Mutating a minibinder against a PepSY domain-containing protein from Fundicoccus ignavus

Target: MQTFEQERNILPLAEVLDQYFTKYPNSQLLKLQLEFEGPFLKYEFVGFDDTNRYTFEINAANGAILKERQKFLKPNESEKLNQKALNITNLLPLTDINQLALQHSELQHPFQWELDRVRERTVWKVELANEIGNQITEVKLDAHKGTLVQLKLKH

Starting binder, 88 residues: EEEEEEEEEELLRKLRKLKRKRRKFQKALDIAEEVEEIAEEEGEDSPKVRRLYRRLFPKSYALTKEELQILIQVYALMIRRVRRRMRQ

Computed backbone of the complex, before any changes:
């Protein structure tokens, strides 16, 4: 049986997280997103430390850097961002998250996977479409337990 | 007043992003369709087919033609929703 990453011919989530933190070792994440960029997938990271906000995007298949940008934070901005930081310790495998999203949804074409903070939880938001592309559902799953947080039909 | 302007600016930014993404999916679909047409006429080994594949493959082509069609429709739907919200 293949993992989700193997089916899509992309680098495992753990490997790309390691790449990000090797480049920005003292940072915390605000967002991690896997999405299509035209015909290919990319991983996008948004992070911060006490001084800067970082945007880092890589080709999901080979880790090639597509974008890296940093910009100074405004005064006191780092304190506000600390309250939005993701908890990335002991994340479930993306394979499990994708399978759970498919189990909760009648719509079977996932097209965006976003790790984000919702209140006190780190959640995966998985967007799925139907076969003709005229319906969208968002499945929100606790990123550590995999429990359903919310199912939202987006008209 | 200031809150309304920020929301409208966010919607405009979202609209521009969605349009850009849909255009990229459409461009990829156009290339995939051109490859099929040329391959049917000249064979899979045609120099033209190889040239078009090189444009797609350096970016690790991840989508089928059918998946591109789904995404074009999804992004068209999202664009219509944003435009409706802006007209409220």
């Amino acid at each position: 049986m293949q993992t989700f990453e193997q089916e899509r011919n992309i680098l495992p989530l753990a490997e790309v997280l390691d790449q990000y933190f090797t480049k920005y070792p003292n940072s915390q994440l605000l967002k991690l997103q896997l999405e299509f960029e035209g015909p290919f997938l990319k991983y996008e990271f948004v992070g911060f430390d006490d001084t800067n906000r970082y945007t880092f995007e890589i080709n999901a298949a080979n880790g090639a850097i597509l974008k890296e940008r940093q910009k100074f934070l405004k005064p006191n901005e780092s304190e506000k961002l600390n309250q939005k930081a993701l908890n990335i310790t002991n994340l479930l495998p993306l394979t499990d998250i994708n399978q759970l999203a498919l189990q909760h949804s009648e719509l079977q074409h996932p097209f965006q996977w976003e790790l984000d903070r919702v209140r006190e939880r780190t959640v995966w938001k998985v967007e799925l479409a139907n076969e003709i592309g005229n319906q969208i559902t968002e499945v929100k799953l606790d990123a550590h337990k995999g429990t359903l947080v919310q199912l939202k039909l987006k008209h | 007043e200031e809150e309304e302007e920020e929301e409208e600016e966010e919607l405009l930014r979202k609209l521009r992003k969605l349009k850009r993404k849909r255009r990229k999916f459409q461009k990829a679909l156009d290339i995939a369709e051109e490859v099929e047409e040329i391959a049917e006429e000249e064979g899979e080994d045609s120099p033209k087919v190889r040239r078009l594949y090189r444009r797609l493959f350096p970016k690790s082509y991840a989508l089928t033609k059918e998946e591109l069609q789904i995404l074009i429709q999804v992004y068209a739907l999202m664009i219509r929703r944003v435009r409706r919200r802006m007209r409220q």

The site centres on the target's Phe36 and its Gly38–Pro39 loop. The binder's first helix lays Phe25 there and pairs lysines with target Glu35 and Glu37. A binder loop follows target Pro39 and Phe40, while the third helix runs from target Arg8 across Phe111 and Ile136 to His155. All structures and binding effects here are computed, not measured. Each mutant is made from the running best, initially the starting binder.

As for Tyr61 to His with Leu68 to Val, the binder ends up binding worse in the prediction. Loop residue Tyr61 packs on target Pro39, whereas histidine lies against Asn9. In the third helix, valine loses leucine's marginal contact with target Gly38, and binder Ala62 also leaves target Phe40. Poorer coverage of this nonpolar patch may be the cost, though neither mutation is isolated.

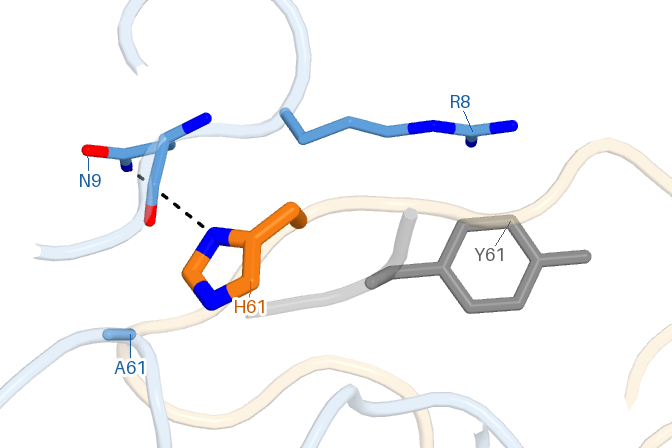
Tyr61 to His near target Arg8, Asn9 and Ala61, with the old side chain gray, the new one orange and the target's residues blue. In every panel, a dashed line is a polar contact in that particular model; the text goes by what most predictions agree on, which may be fewer bonds.

Leu63 to Ala, applied to this binder, yields a tighter predicted binder and becomes the running best. Alanine keeps leucine's packing on target Phe36 and Pro39 and its main-chain hydrogen bond to Pro39, while neighbouring Ala62 gains contact with target Leu41. The smaller residue may let the loop settle, but the contacts change too little to establish why it helps.

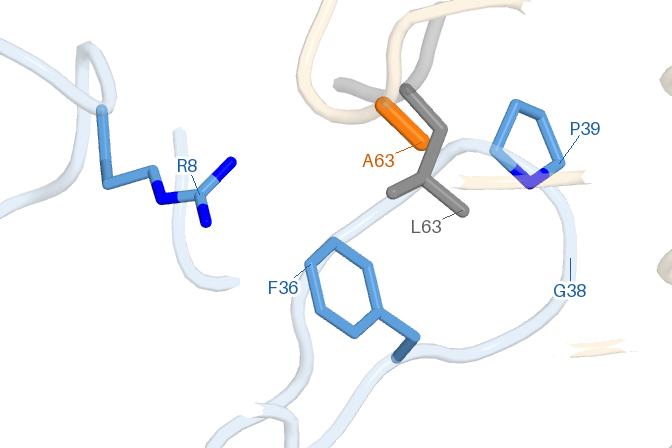
Leu63 to Ala beside target Arg8, Phe36, Gly38 and Pro39.

Lys59 to Asn with Ser60 to Gly makes predicted binding stronger, and both join Ala63 in the running best. Lys59 by now only grazes target Asn62; the asparagine packs on target Phe40 and makes a hydrogen bond, involving backbone, with the target's own Asn59. Glycine trades serine's contact with target Asn9 for a light touch on Pro39 and Phe40. Its flexibility could help seat the asparagine, but the credit belongs to the pair.

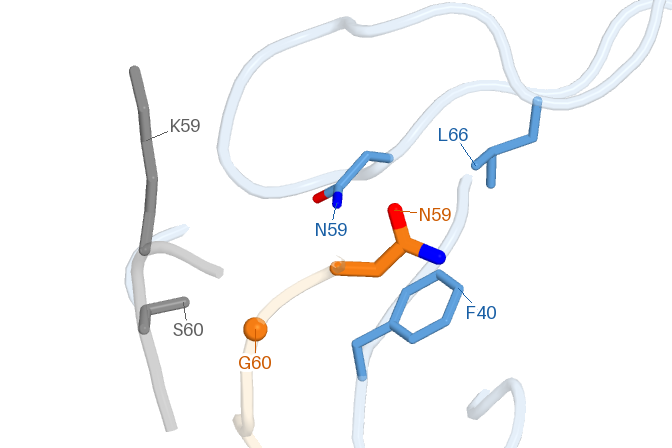
Lys59 to Asn and Ser60 to Gly, with target Phe40, Asn59 and Leu66.

With Lys24 to Phe, predicted target binding is essentially preserved, and the running best stays. This first-helix position gives up a salt bridge with target Glu37 and instead packs along Glu37, Gly38 and Pro39. Nonpolar contact seems to compensate for the lost charge pair.

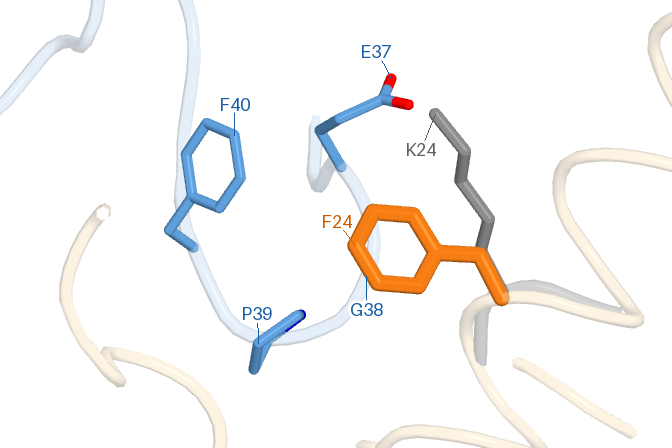
Lys24 to Phe beside target Glu37, Gly38, Pro39 and Phe40.

The variant with Leu68 to His and Arg81 to Trp, set against the running best, is predicted to be a far weaker binder. Histidine packs on target Pro39, which leucine only brushes. Along the same helix, Arg81 packs on target Lys154 and His155 and hydrogen-bonds to their backbone; tryptophan keeps only the His155 packing. Binder Glu67 also loses its salt bridge with target Arg8. Losing polar contacts at both ends of the helix could explain the drop, without telling us which mutation is responsible.

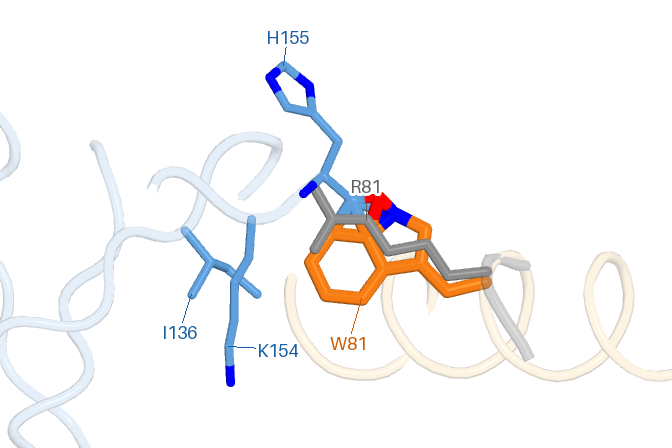
Arg81 to Trp with target Ile136, Lys154 and His155.

Carrying Glu67 to Pro and Ile70 to Thr, the binder is expected to attach less firmly. Proline cannot make glutamate's salt bridge with target Arg8 and, lacking an amide hydrogen, may disturb the third helix. Threonine exchanges isoleucine's packing on target His109 and Glu131 for a hydrogen bond to the Glu131 backbone. Either change could contribute, and neither is kept.

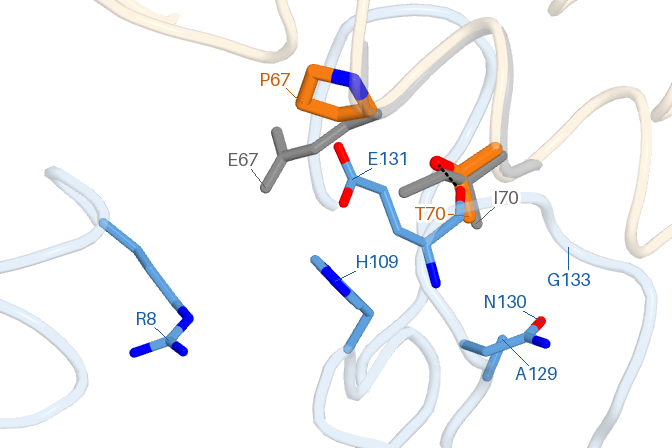
Glu67 to Pro and Ile70 to Thr, with target Arg8, His109, Glu131 and nearby residues.

As for Ala62 to Gln with Arg81 to Asn, the binder is predicted to bind about as well as before. Glutamine retains alanine's contacts with target Pro39, Phe40 and Leu41, adding hydrogen bonds to the backbone of Arg8, Asn9 and Leu41. The shorter Asn81 lets go of target Lys154 but keeps its packing and hydrogen bond at His155. From this pair alone, the effects could be small or could cancel.

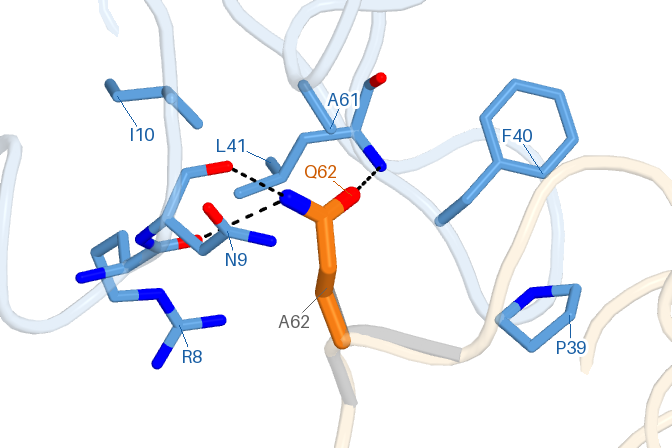
Ala62 to Gln among target Arg8, Asn9, Pro39, Phe40 and Leu41.

Arg81 to Asn, applied alone, yields a binder computed to be roughly equivalent to the running best. Again the hold on target His155 survives without Lys154. Arginine's charge and reach therefore look dispensable, at least when a polar side chain still hydrogen-bonds to the target's C-terminal residue.

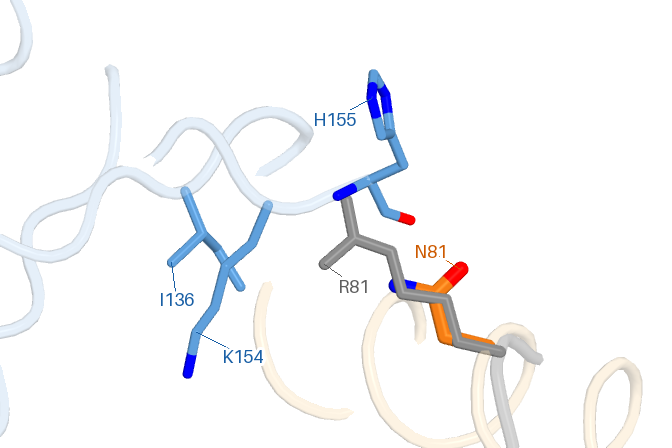
Arg81 to Asn with target Ile136, Lys154 and His155.

Ala62 to Gln with Leu68 to Trp makes predicted binding little different. Glutamine again reaches the backbone of target Arg8, Asn9 and Leu41. Tryptophan turns leucine's glancing contacts into packing on target Pro39 and a hydrogen bond to the Gly38 backbone. Binder Ala63, however, loses its packing and hydrogen bond with Pro39, which may offset those additions.

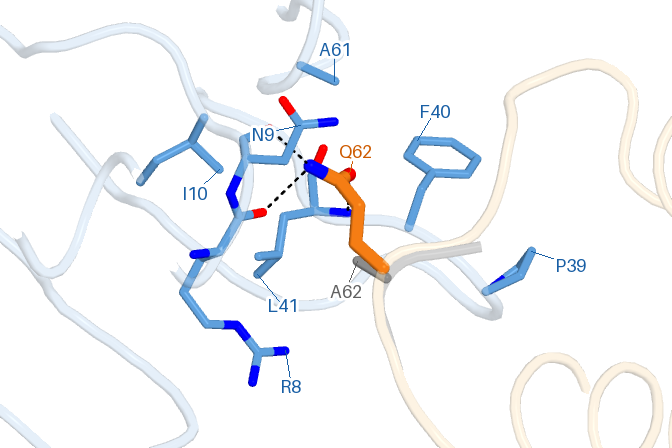
Ala62 to Gln beside target Arg8, Asn9, Ile10, Pro39 and Leu41.

In the mutant with Glu1 to Ser and Arg85 to Lys, modelled binding is preserved. One position is the binder's N-terminus and the other lies late in the third helix. Neither contacts the target steadily before or after, consistent with the lack of effect.

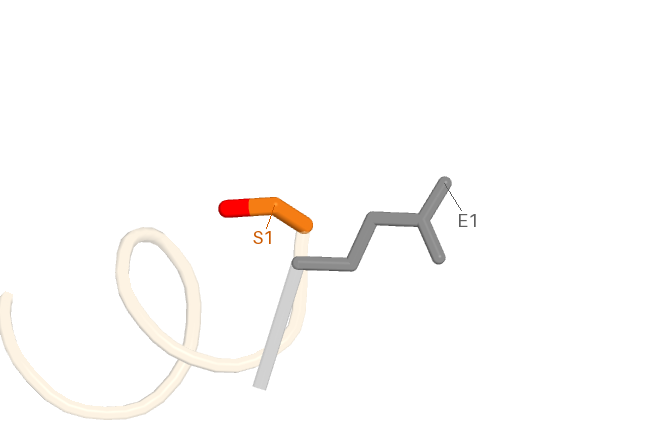
Glu1 to Ser, with no target residue close enough to draw.

The Val82 to Thr variant, set against the running best, is an about equivalent binder in the prediction. Threonine swaps a methyl for a hydroxyl in the third helix, but neither residue has a steady target partner.

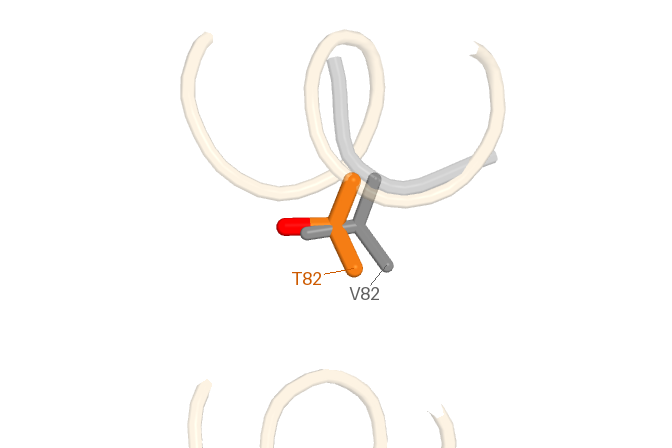
Val82 to Thr, with no target residue near enough to show.

Carrying Ala62 to Gln alone, the binder is expected to attach about as firmly. Alanine's contacts persist, and the hydrogen bonds to target Arg8, Asn9 and Leu41 appear again. They may simply repay the cost of ordering glutamine and stripping its water, so alanine stays.

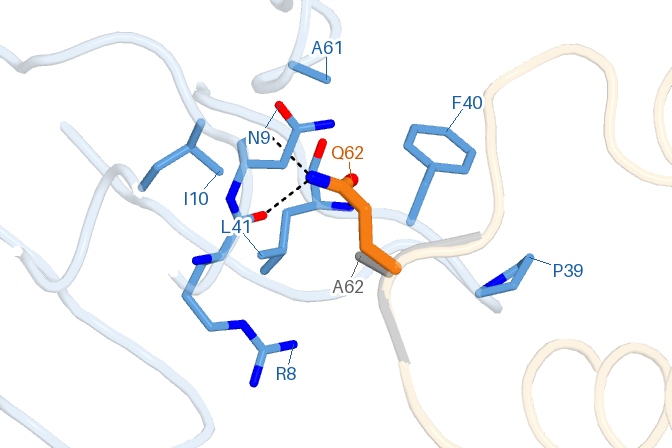
Ala62 to Gln with target Arg8, Asn9, Phe40, Leu41 and their neighbours.

As for Leu18 to Tyr, predicted binding ends up much as before. This first-helix position makes no lasting target contact with either side chain, so the ring and hydroxyl have nothing to engage.

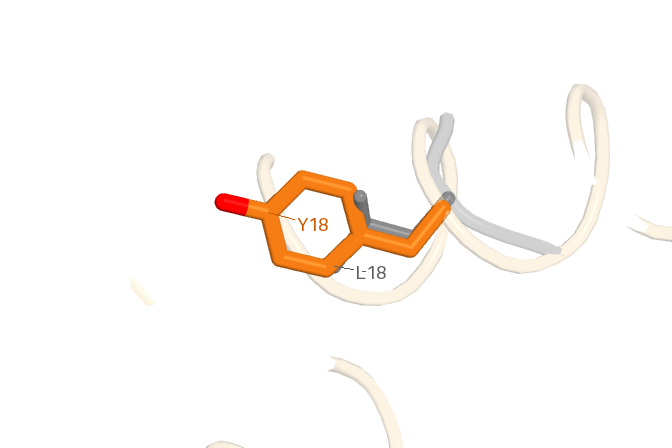
Leu18 to Tyr, with no target residue within drawing range.

Val74 to Ala yields a binder modelled as comparable to the running best. In the middle of the third helix, alanine loses valine's packing on target Gly133 but keeps the main-chain hydrogen bond to it and still meets Phe111 and Ile136. Binder Tyr75 now packs on target Phe111, perhaps making up for the missing bulk.

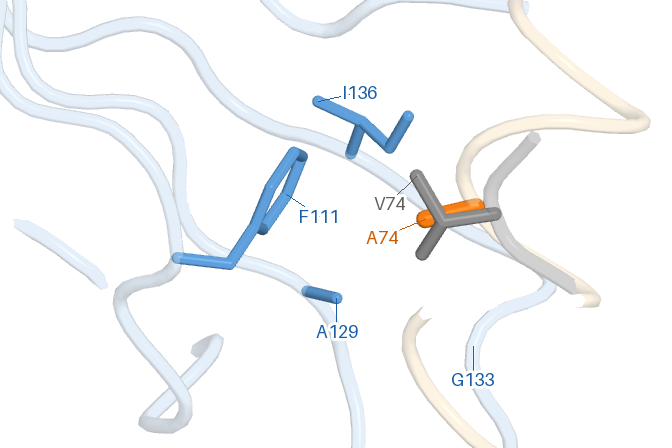
Val74 to Ala facing target Phe111, Ala129, Gly133 and Ile136.

Ala63 to Ile with Leu68 to Ser makes no clear difference to predicted binding. Isoleucine reproduces alanine's contacts with target Phe36 and Pro39, while serine drops leucine's faint ones with Gly38 and Pro39. A larger residue is thus tolerated at 63 in this setting, so size alone does not explain alanine's earlier advantage over leucine.

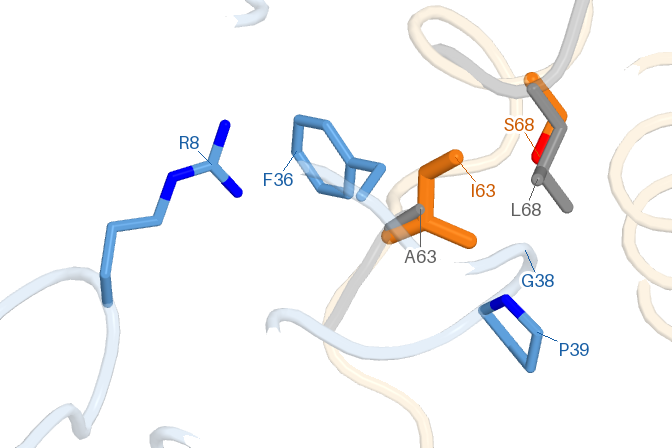
Ala63 to Ile and Leu68 to Ser, with target Arg8, Phe36, Gly38 and Pro39.

With Phe25 to Trp, predicted target binding is diminished. Tryptophan keeps phenylalanine's packing on target Phe36 and Gly38 and adds a hydrogen bond to the Gly38 backbone, while binder Lys21 loses its bond to the Phe36 backbone. The larger ring may nudge the first helix, but the preceding mutant loses that same bond without penalty, so the contacts do not fully explain this result.

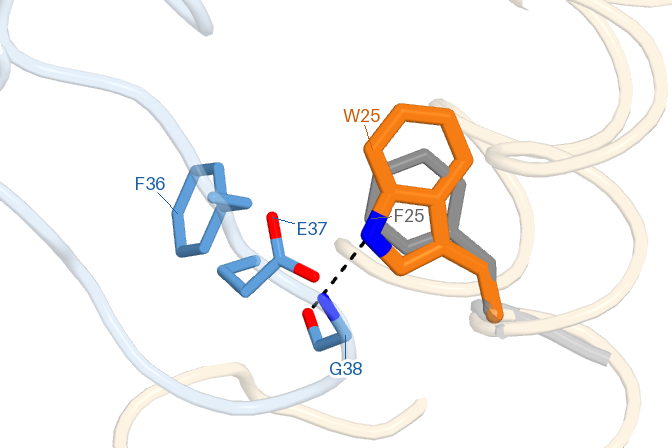
Phe25 to Trp against target Phe36, Glu37 and Gly38.

The best design overall carries Lys59 to Asn, Ser60 to Gly and Leu63 to Ala. It is predicted to bind better than the starting binder, with a confidently modelled interface.

Final binder: EEEEEEEEEELLRKLRKLKRKRRKFQKALDIAEEVEEIAEEEGEDSPKVRRLYRRLFPNGYAATKEELQILIQVYALMIRRVRRRMRQ

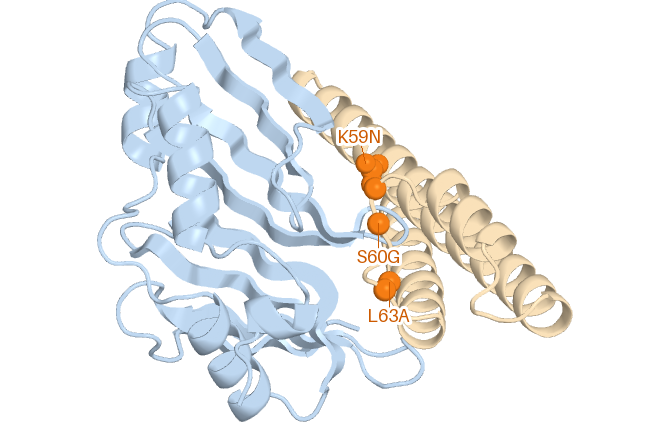
The final complex, target pale blue and binder pale orange, with the side chains that differ from the start as orange spheres.

The predictions favor a binder loop fitted around target Pro39 and Phe40, with Asn59 and Gly60 together, alanine rather than leucine at 63, and main-chain hydrogen bonds from 62 and 63. They favor phenylalanine over tryptophan at 25. Binder Arg20 and Lys21 complement the target's acidic strand, and Leu71, Val74, Leu77 and Met78 cover the nonpolar surface of target Phe36, Phe111 and Ile136, although of these only Val74 is tested, and it tolerates alanine.

On evidence from paired mutations, the predictions also favor keeping aromatic Tyr61, acidic Glu67 opposite target Arg8, nonpolar Ile70, and arginine or asparagine at 81 to meet target His155. The combinations to avoid are His61 with Val68, Pro67 with Thr70, and above all His68 with Trp81. Extra hydrogen bonds at 62 and changes away from the interface bring no predicted gain.